# Fitting a nanobody to the aromatic and acidic surface of a YchJ-like protein

How can a binder cover oily side chains without stranding the polar groups among them? This site on the YchJ-like middle NTF2-like domain-containing protein mixes aromatic rings, which favor burial, with carboxylates and hydroxyls, which need new partners when they lose water.

Target sequence: MNCPCCSGKEYENCCELFHLNKELPKTTEELMRSRYAAFAMVLPEYLVDTTHSSTQKDNDFSDIEDWAKSNKWLKLEIVFAKANKVRFRAYYQDKQGEIYEHDELSTFVQENGKWFYVDGEFY

Starting nanobody: QVQLVESGGGMVQPGGSLRLSCAASGFNLSYYLMSWVRRAPGKGPEWVSTIFLPFLSRDYADSVKGRFTISRDNAKNTLYLQMNSLKPEDTALYYCAKAKGNSKYDYDYWGQGTQVTVSS

Modelled complex:
Amino acid sequence: MNCPCCSGKEYENCCELFHLNKELPKTTEELMRSRYAAFAMVLPEYLVDTTHSSTQKDNDFSDIEDWAKSNKWLKLEIVFAKANKVRFRAYYQDKQGEIYEHDELSTFVQENGKWFYVDGEFY
Amino acid sequence: QVQLVESGGGMVQPGGSLRLSCAASGFNLSYYLMSWVRRAPGKGPEWVSTIFLPFLSRDYADSVKGRFTISRDNAKNTLYLQMNSLKPEDTALYYCAKAKGNSKYDYDYWGQGTQVTVSS
């Protein structure tokens, strides 16, 4: 199947490698794409595990799972990716058919060769 | 029935700290964009900070960045604003607000507010 991250690759050759811990994302773009795909595939453990410890305490595994399940995940657009920042737009649809755009400039940090999401600014 | 109740305001000297709380009922605050908005005397509303928990995202107005921290407690369905290094300019009535959609400027529910006064 096509990868939910909208890379144009098949899931098995794209974000599945990261979700199964066969590889680590090498760039912030790869991490961001893998996190979006984790929402679409309903993988809350991956989302918690890739969140930096400084912000991880606010994560609720069951709330993330419930929200991911309640939406239809439509599209991801990477606006740009540079160093430790990624600007993206995520499109999703709730059960009532309302379509939302989430536009964010996300900040990442790398520790011991692994990238983590920290937080972002909304537009 | 959606309800938002703010608390934790008070008087503090410049440089001091306060922690505001917003107890939510009638909905799970984790599913929605939640904001702190303040209104200084004689001024219109000013957006302070937003948390959007589904994407694990937080945002702050430039005037408070580095001094204020938005957070939540899932078990209590409660939103927080930790305010450090307070300035007289931070004096305002602080509201907790639930966004109607994904805009940090469009809200369908508000609390009654909690007063923060910073004076020397």

The nanobody's CDR2 loop initially lies between the target's helices and strands, flanked by CDR1 and CDR3. Each variant is built on the current lead and compared with it. All structures and shifts in binding here come from computation, not from experiment.

## 1. S30D+F55Y

In CDR1, S30 hydrogen-bonds to target D63, while F55 in CDR2 nestles among target F39, W73, A90, Y92 and H102. The variant ranks lower and is set aside.

No reliable pose emerges. Aspartate may repel target D63, or the added hydroxyl may suit the aromatic pocket poorly, but these effects cannot be separated.

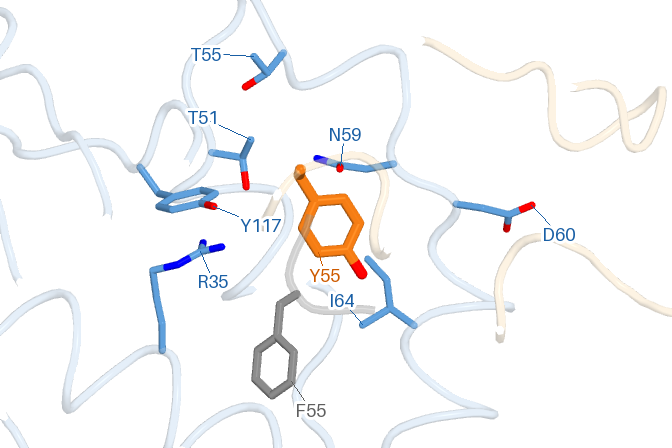
F55Y overlaid on the earlier pose near target R35, N59, I64 and Y117, with the old side chain gray, the new one orange and target residues blue. Throughout, dashed lines are the polar contacts of just the one model drawn; only those that persist from model to model count as bonds in the text.

## 2. P54L+F55S+N102E

Binder P54 touches target W67, beside the pocket-filling F55. In CDR3, N102 meets target Y100 and the E101 backbone. Together the changes are predicted to be harmless, but without a gain they are not kept.

L54 enters the pocket, S55 hydrogen-bonds to target E104, and E102 bonds to target Y92 and H102. These contacts may offset the missing ring.

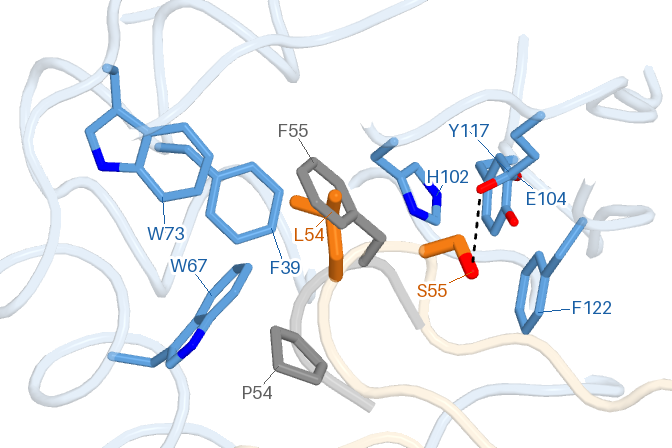
F55S and P54L with target F39, W67, W73, E104 and Y117.

## 3. F52L+R58K

Within CDR2, F52 rests against target H102 and F122, and R58 forms a salt bridge with target D58. Predicted binding is weaker, so the starting design stays.

Leucine preserves oiliness and lysine preserves charge, yet the pair yields no dependable pose, leaving the cause unresolved.

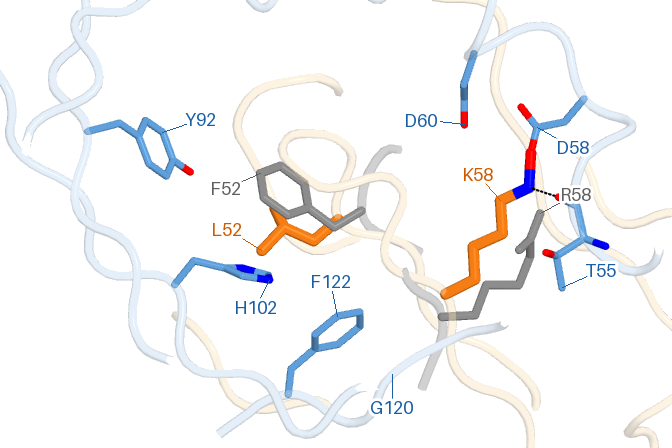
R58K and F52L with target D58, H102 and F122.

## 4. S57H

The hydroxyl of S57 in CDR2 hydrogen-bonds to target E104 and Y117. With histidine, the design ranks about the same, and serine is retained.

The pose shifts: H57 bonds to the target G120 backbone and binder L33 reaches target F122, while binder S30 leaves target D63. Gains and losses plausibly cancel.

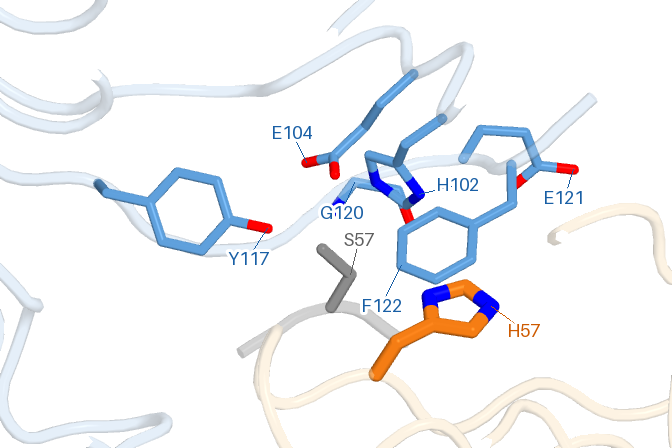
S57H beside target E104, Y117, G120 and F122.

## 5. R58T

Threonine replaces the binder arginine that pairs with target D58. The change is predicted to be harmful and is dropped.

The variant cannot be placed with confidence, but a short, neutral side chain would presumably forfeit the salt bridge.

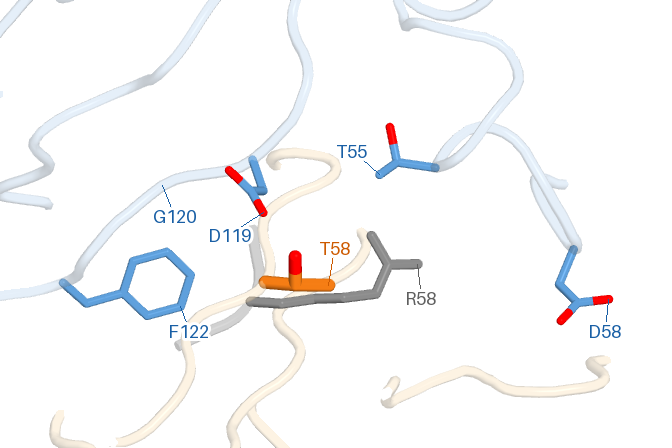
R58T near target T55, D58 and G120.

## 6. S57T

Binder S57, which touches target F122 and bonds to E104 and Y117, acquires a methyl group. This variant ranks higher and becomes the current lead.

T57 keeps both hydrogen bonds and adds packing against target E104 and G120, while binder L33 meets target F122. The likely benefit is filling space without giving up the hydroxyl.

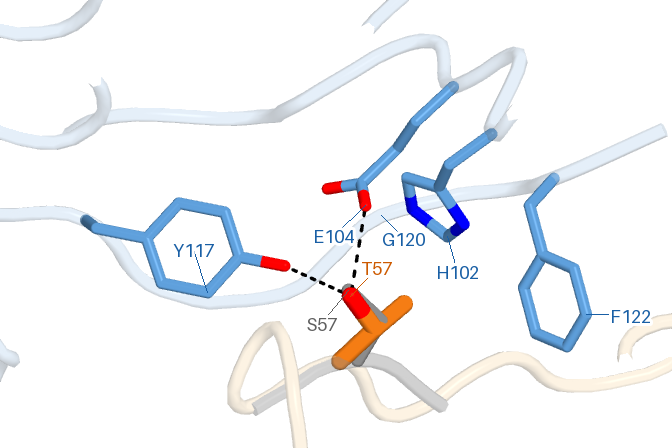
S57T among target E104, Y117, G120 and F122.

## 7. F52N

In the current lead, the ring of F52 leans on target H102. The asparagine variant is expected to be a weaker binder and is discarded.

N52 hydrogen-bonds to that histidine, but bonds from binder S30 to target D63 and binder R58 to target G120 disappear. The new polar contact apparently cannot repay the lost packing and bonds.

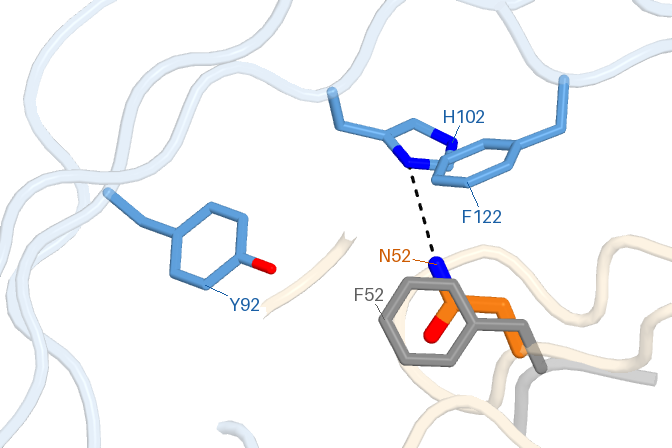
F52N with target Y92, H102 and F122.

## 8. S30N+P54Y+T57N

Binder S30 bonds to target D63, P54 touches target W67, and T57 links target E104 and Y117. Predicted binding is far weaker, and none of the changes is kept.

There is no trustworthy pose to inspect. Losing the threonine hydroxyl or having to accommodate tyrosine could contribute, though neither is tested alone.

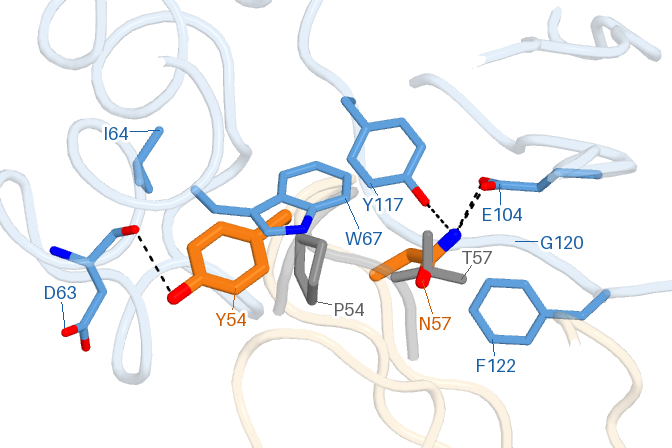
T57N and P54Y near target W67, E104 and Y117.

## 9. S30I+L53M

Both binder residues meet target D63, S30 through a hydrogen bond and L53, in CDR2, through packing. The pair is predicted to be helpful and joins T57 in the current lead.

I30 now lies against target D63, and M53 extends to target W67. The binder's P54 backbone gains a hydrogen bond to that tryptophan, while binder Y31 loses one to target D66. Better coverage of this helix may explain the joint gain.

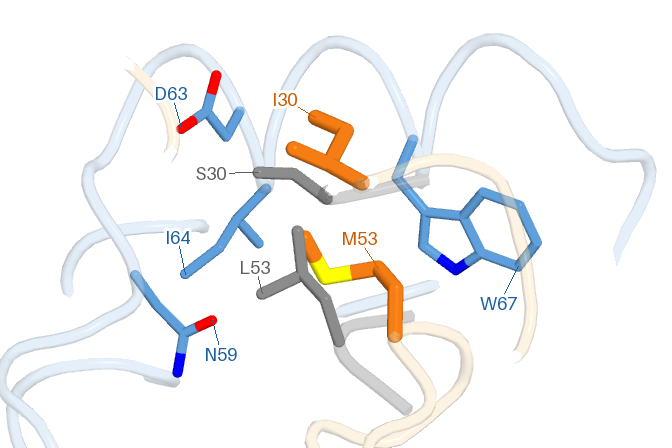
L53M and S30I with target D63, I64 and W67.

## 10. P54G

Besides its backbone bond, binder P54 presses against target W67 and Y92. Glycine ranks higher and is carried forward.

The bond survives, and binder F52 trades target F122 for W67 as T57 reaches target H102. Since glycine has no side chain to contribute, release from proline's rigid ring may let the loop settle better.

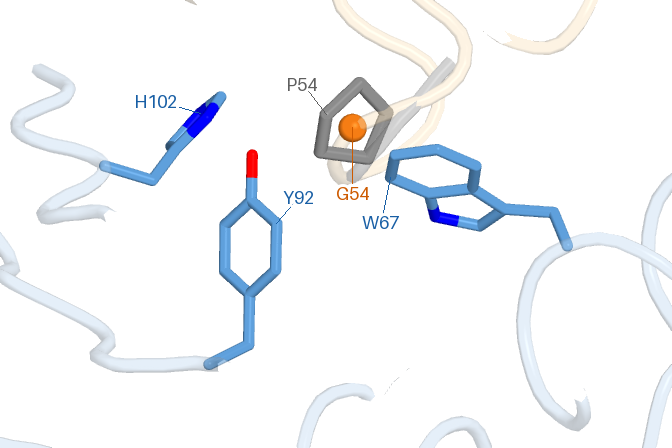
P54G beside target W67, Y92 and H102.

## 11. F55P

Binder F55 now occupies the pocket lined by target Y36, F39, W73, F88, A90 and H102. Proline is predicted to be very harmful, so phenylalanine stays.

No convincing pose is found. Proline probably both vacates the pocket and constrains the loop's backbone.

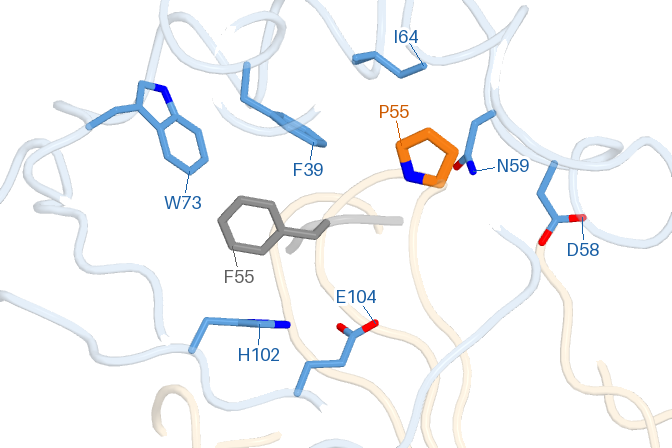
F55P overlaid on the earlier pose near target F39, W73 and H102.

## 12. F52I+G54F

Binder F52 contacts target W67, and the G54 backbone bonds to the same residue. This combination ranks lower, leaving the current lead in place.

F54 takes over the aromatic pocket, while binder F55 leaves target Y36, W73 and A90 for M32 and R35. I52 only grazes target Y92 and H102. That loose fit may be costly, but the contacts do not clearly explain the result.

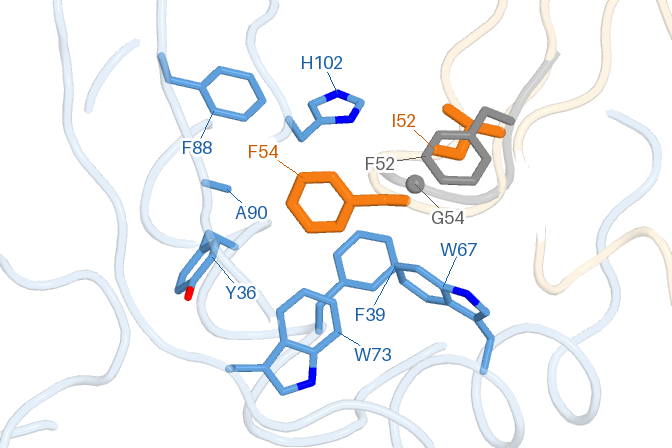
G54F and F52I with target Y36, F39, W67, W73 and H102.

## 13. F52I+G54F+N102Y

The same changes at the binder residues touching target W67 now come with replacement of N102, which contacts target Y100, F122 and the E101 backbone. The variant is expected to be a stronger binder, and all three changes enter the current lead.

F54 again fills the pocket, with F55 moving toward target M32 and R35. Y102 hydrogen-bonds to target Y92 and H102 and lies against Y100, E101 and F122, while binder I52 settles onto target H102 and F122.

Only N102Y distinguishes this from the previous variant, so it earns the credit in this background. Its ring and hydroxyl likely suit a patch that is both aromatic and polar.

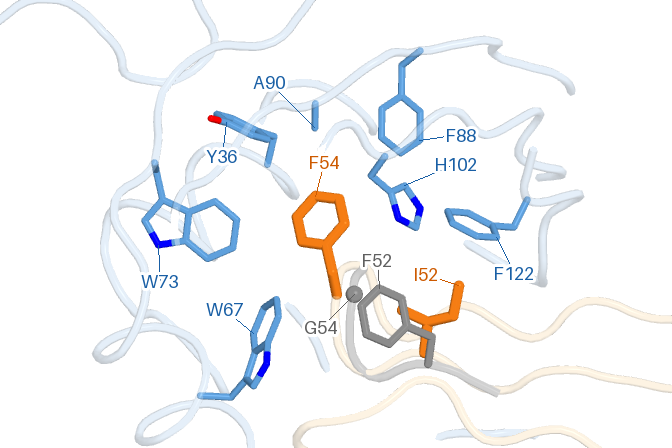
G54F and F52I with target W67, W73, F88, H102 and F122.

## 14. R58K

Binder R58 touches target T55, pairs with D58 and bonds backbone to backbone with G120. Predicted binding is essentially unchanged with lysine, and arginine stays.

K58 preserves the salt bridge and backbone bond, and also bonds to the target T55 backbone. Set beside R58T, this suggests that a long, positive side chain is what matters.

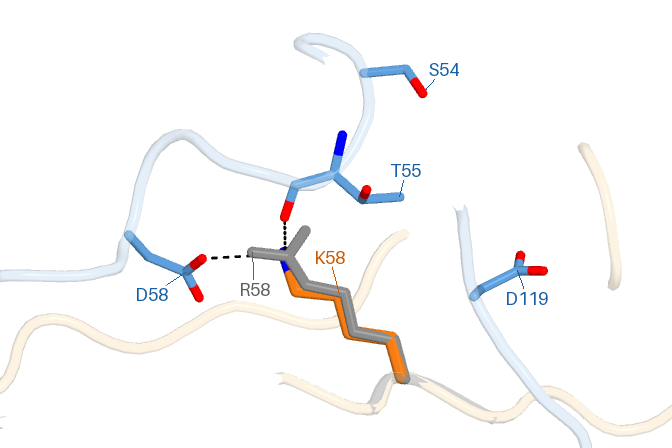
R58K near target S54, T55, D58 and D119.

## 15. I52K+F55Y+R58N

Binder I52 sits on target H102 and F122, F55 contacts target M32, R35, F88 and Y117, and R58 holds target D58. The variant ranks far lower and is abandoned.

The nanobody adopts a different pose. K52 forms salt bridges with target D119 and E121, Y55 moves to target K57 and D60, and N58 finds no lasting partner. New charge pairs seemingly cannot replace the earlier arrangement, though no single change can be blamed.

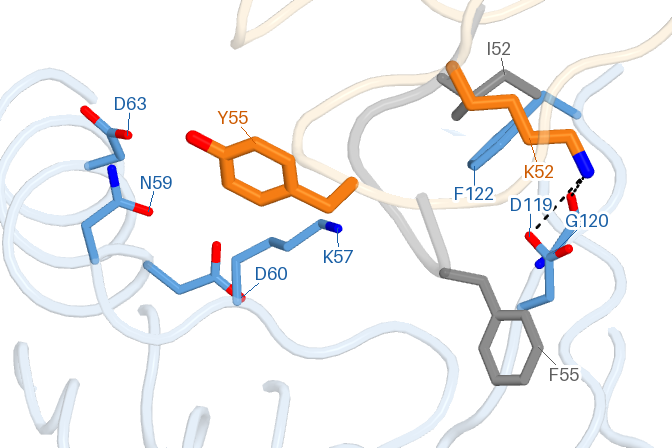
F55Y and I52K near target K57, D60, D119 and F122, with the old binder overlaid on the new pose.

## 16. Y31N+F54P

Y31 in CDR1 rests on target W67, and binder F54 fills the aromatic pocket. Replacing both is predicted to be harmful, so the current lead stands.

N31 makes no sustained contact, and P54 touches only target W67. Binder F55 returns toward target F39 and W73, but probably cannot make up for the lost packing.

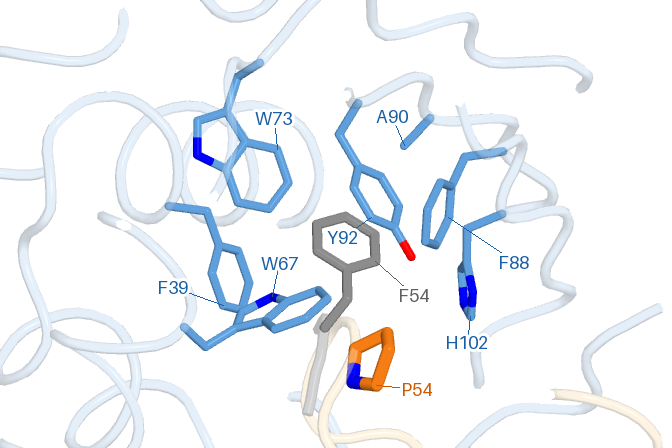
F54P with target F39, W67, W73 and Y92.

## 17. F54M

Binder F54 contacts target Y36, F39, W67, W73, F88, A90, Y92 and H102. Methionine ranks about level with it and is not adopted.

M54 still reaches target Y36, W67, W73, Y92 and H102, suggesting that flexible hydrophobic bulk can stand in for a ring.

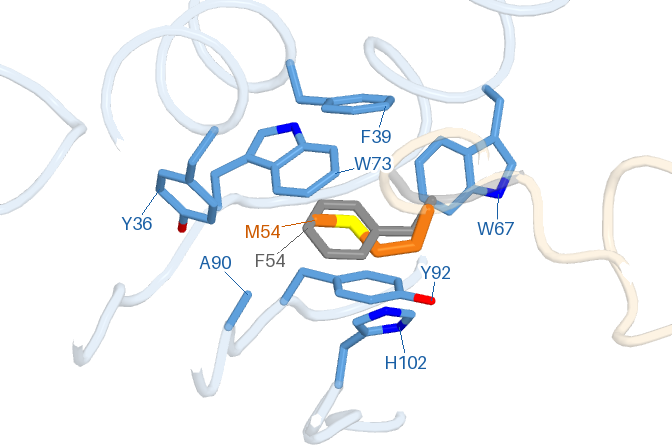
F54M among target Y36, W67, W73, Y92 and H102.

## What this target wants from a binder

The best design is variant 13, carrying S30I+F52I+L53M+P54F+S57T+N102Y. Its predicted binding is far stronger than the starting nanobody's, and its interface is modelled with confidence.

Final sequence: QVQLVESGGGMVQPGGSLRLSCAASGFNLIYYLMSWVRRAPGKGPEWVSTIIMFFLTRDYADSVKGRFTISRDNAKNTLYLQMNSLKPEDTALYYCAKAKGYSKYDYDYWGQGTQVTVSS

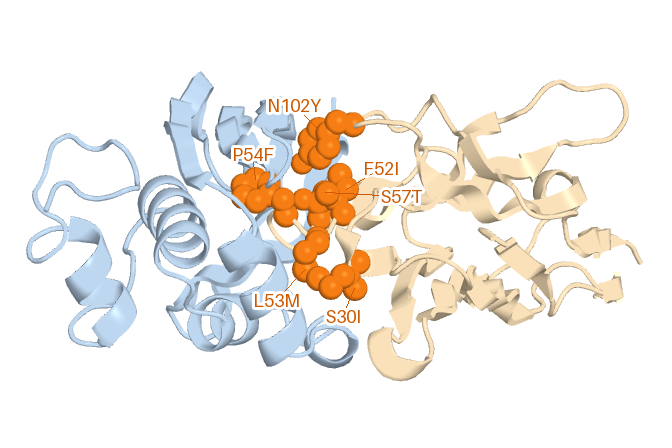
The final complex, with the target pale blue, the binder pale orange and side chains that differ from the start as orange spheres.

The predictions favor a hydrophobic CDR2 tip. Phenylalanine or methionine at binder position 54 fills the aromatic pocket, F55 covers target M32, F88 and Y117, and L56 lies against target F39, L47 and I64. This arrangement depends on its neighbors: I52 with F54 is favored only once CDR3 supplies Y102. I30 and M53, favored as a pair, join Y31 along the helix bearing target D63 and W67.

Around that core, the predictions favor specific polar partners: threonine at binder position 57 for target E104 and Y117, and arginine or lysine at 58 for target D58. They disfavor proline at 55, asparagine at 52 and a short, neutral residue at 58. Overall, they reward hydrogen bonds that come with packing more than those gained at its expense.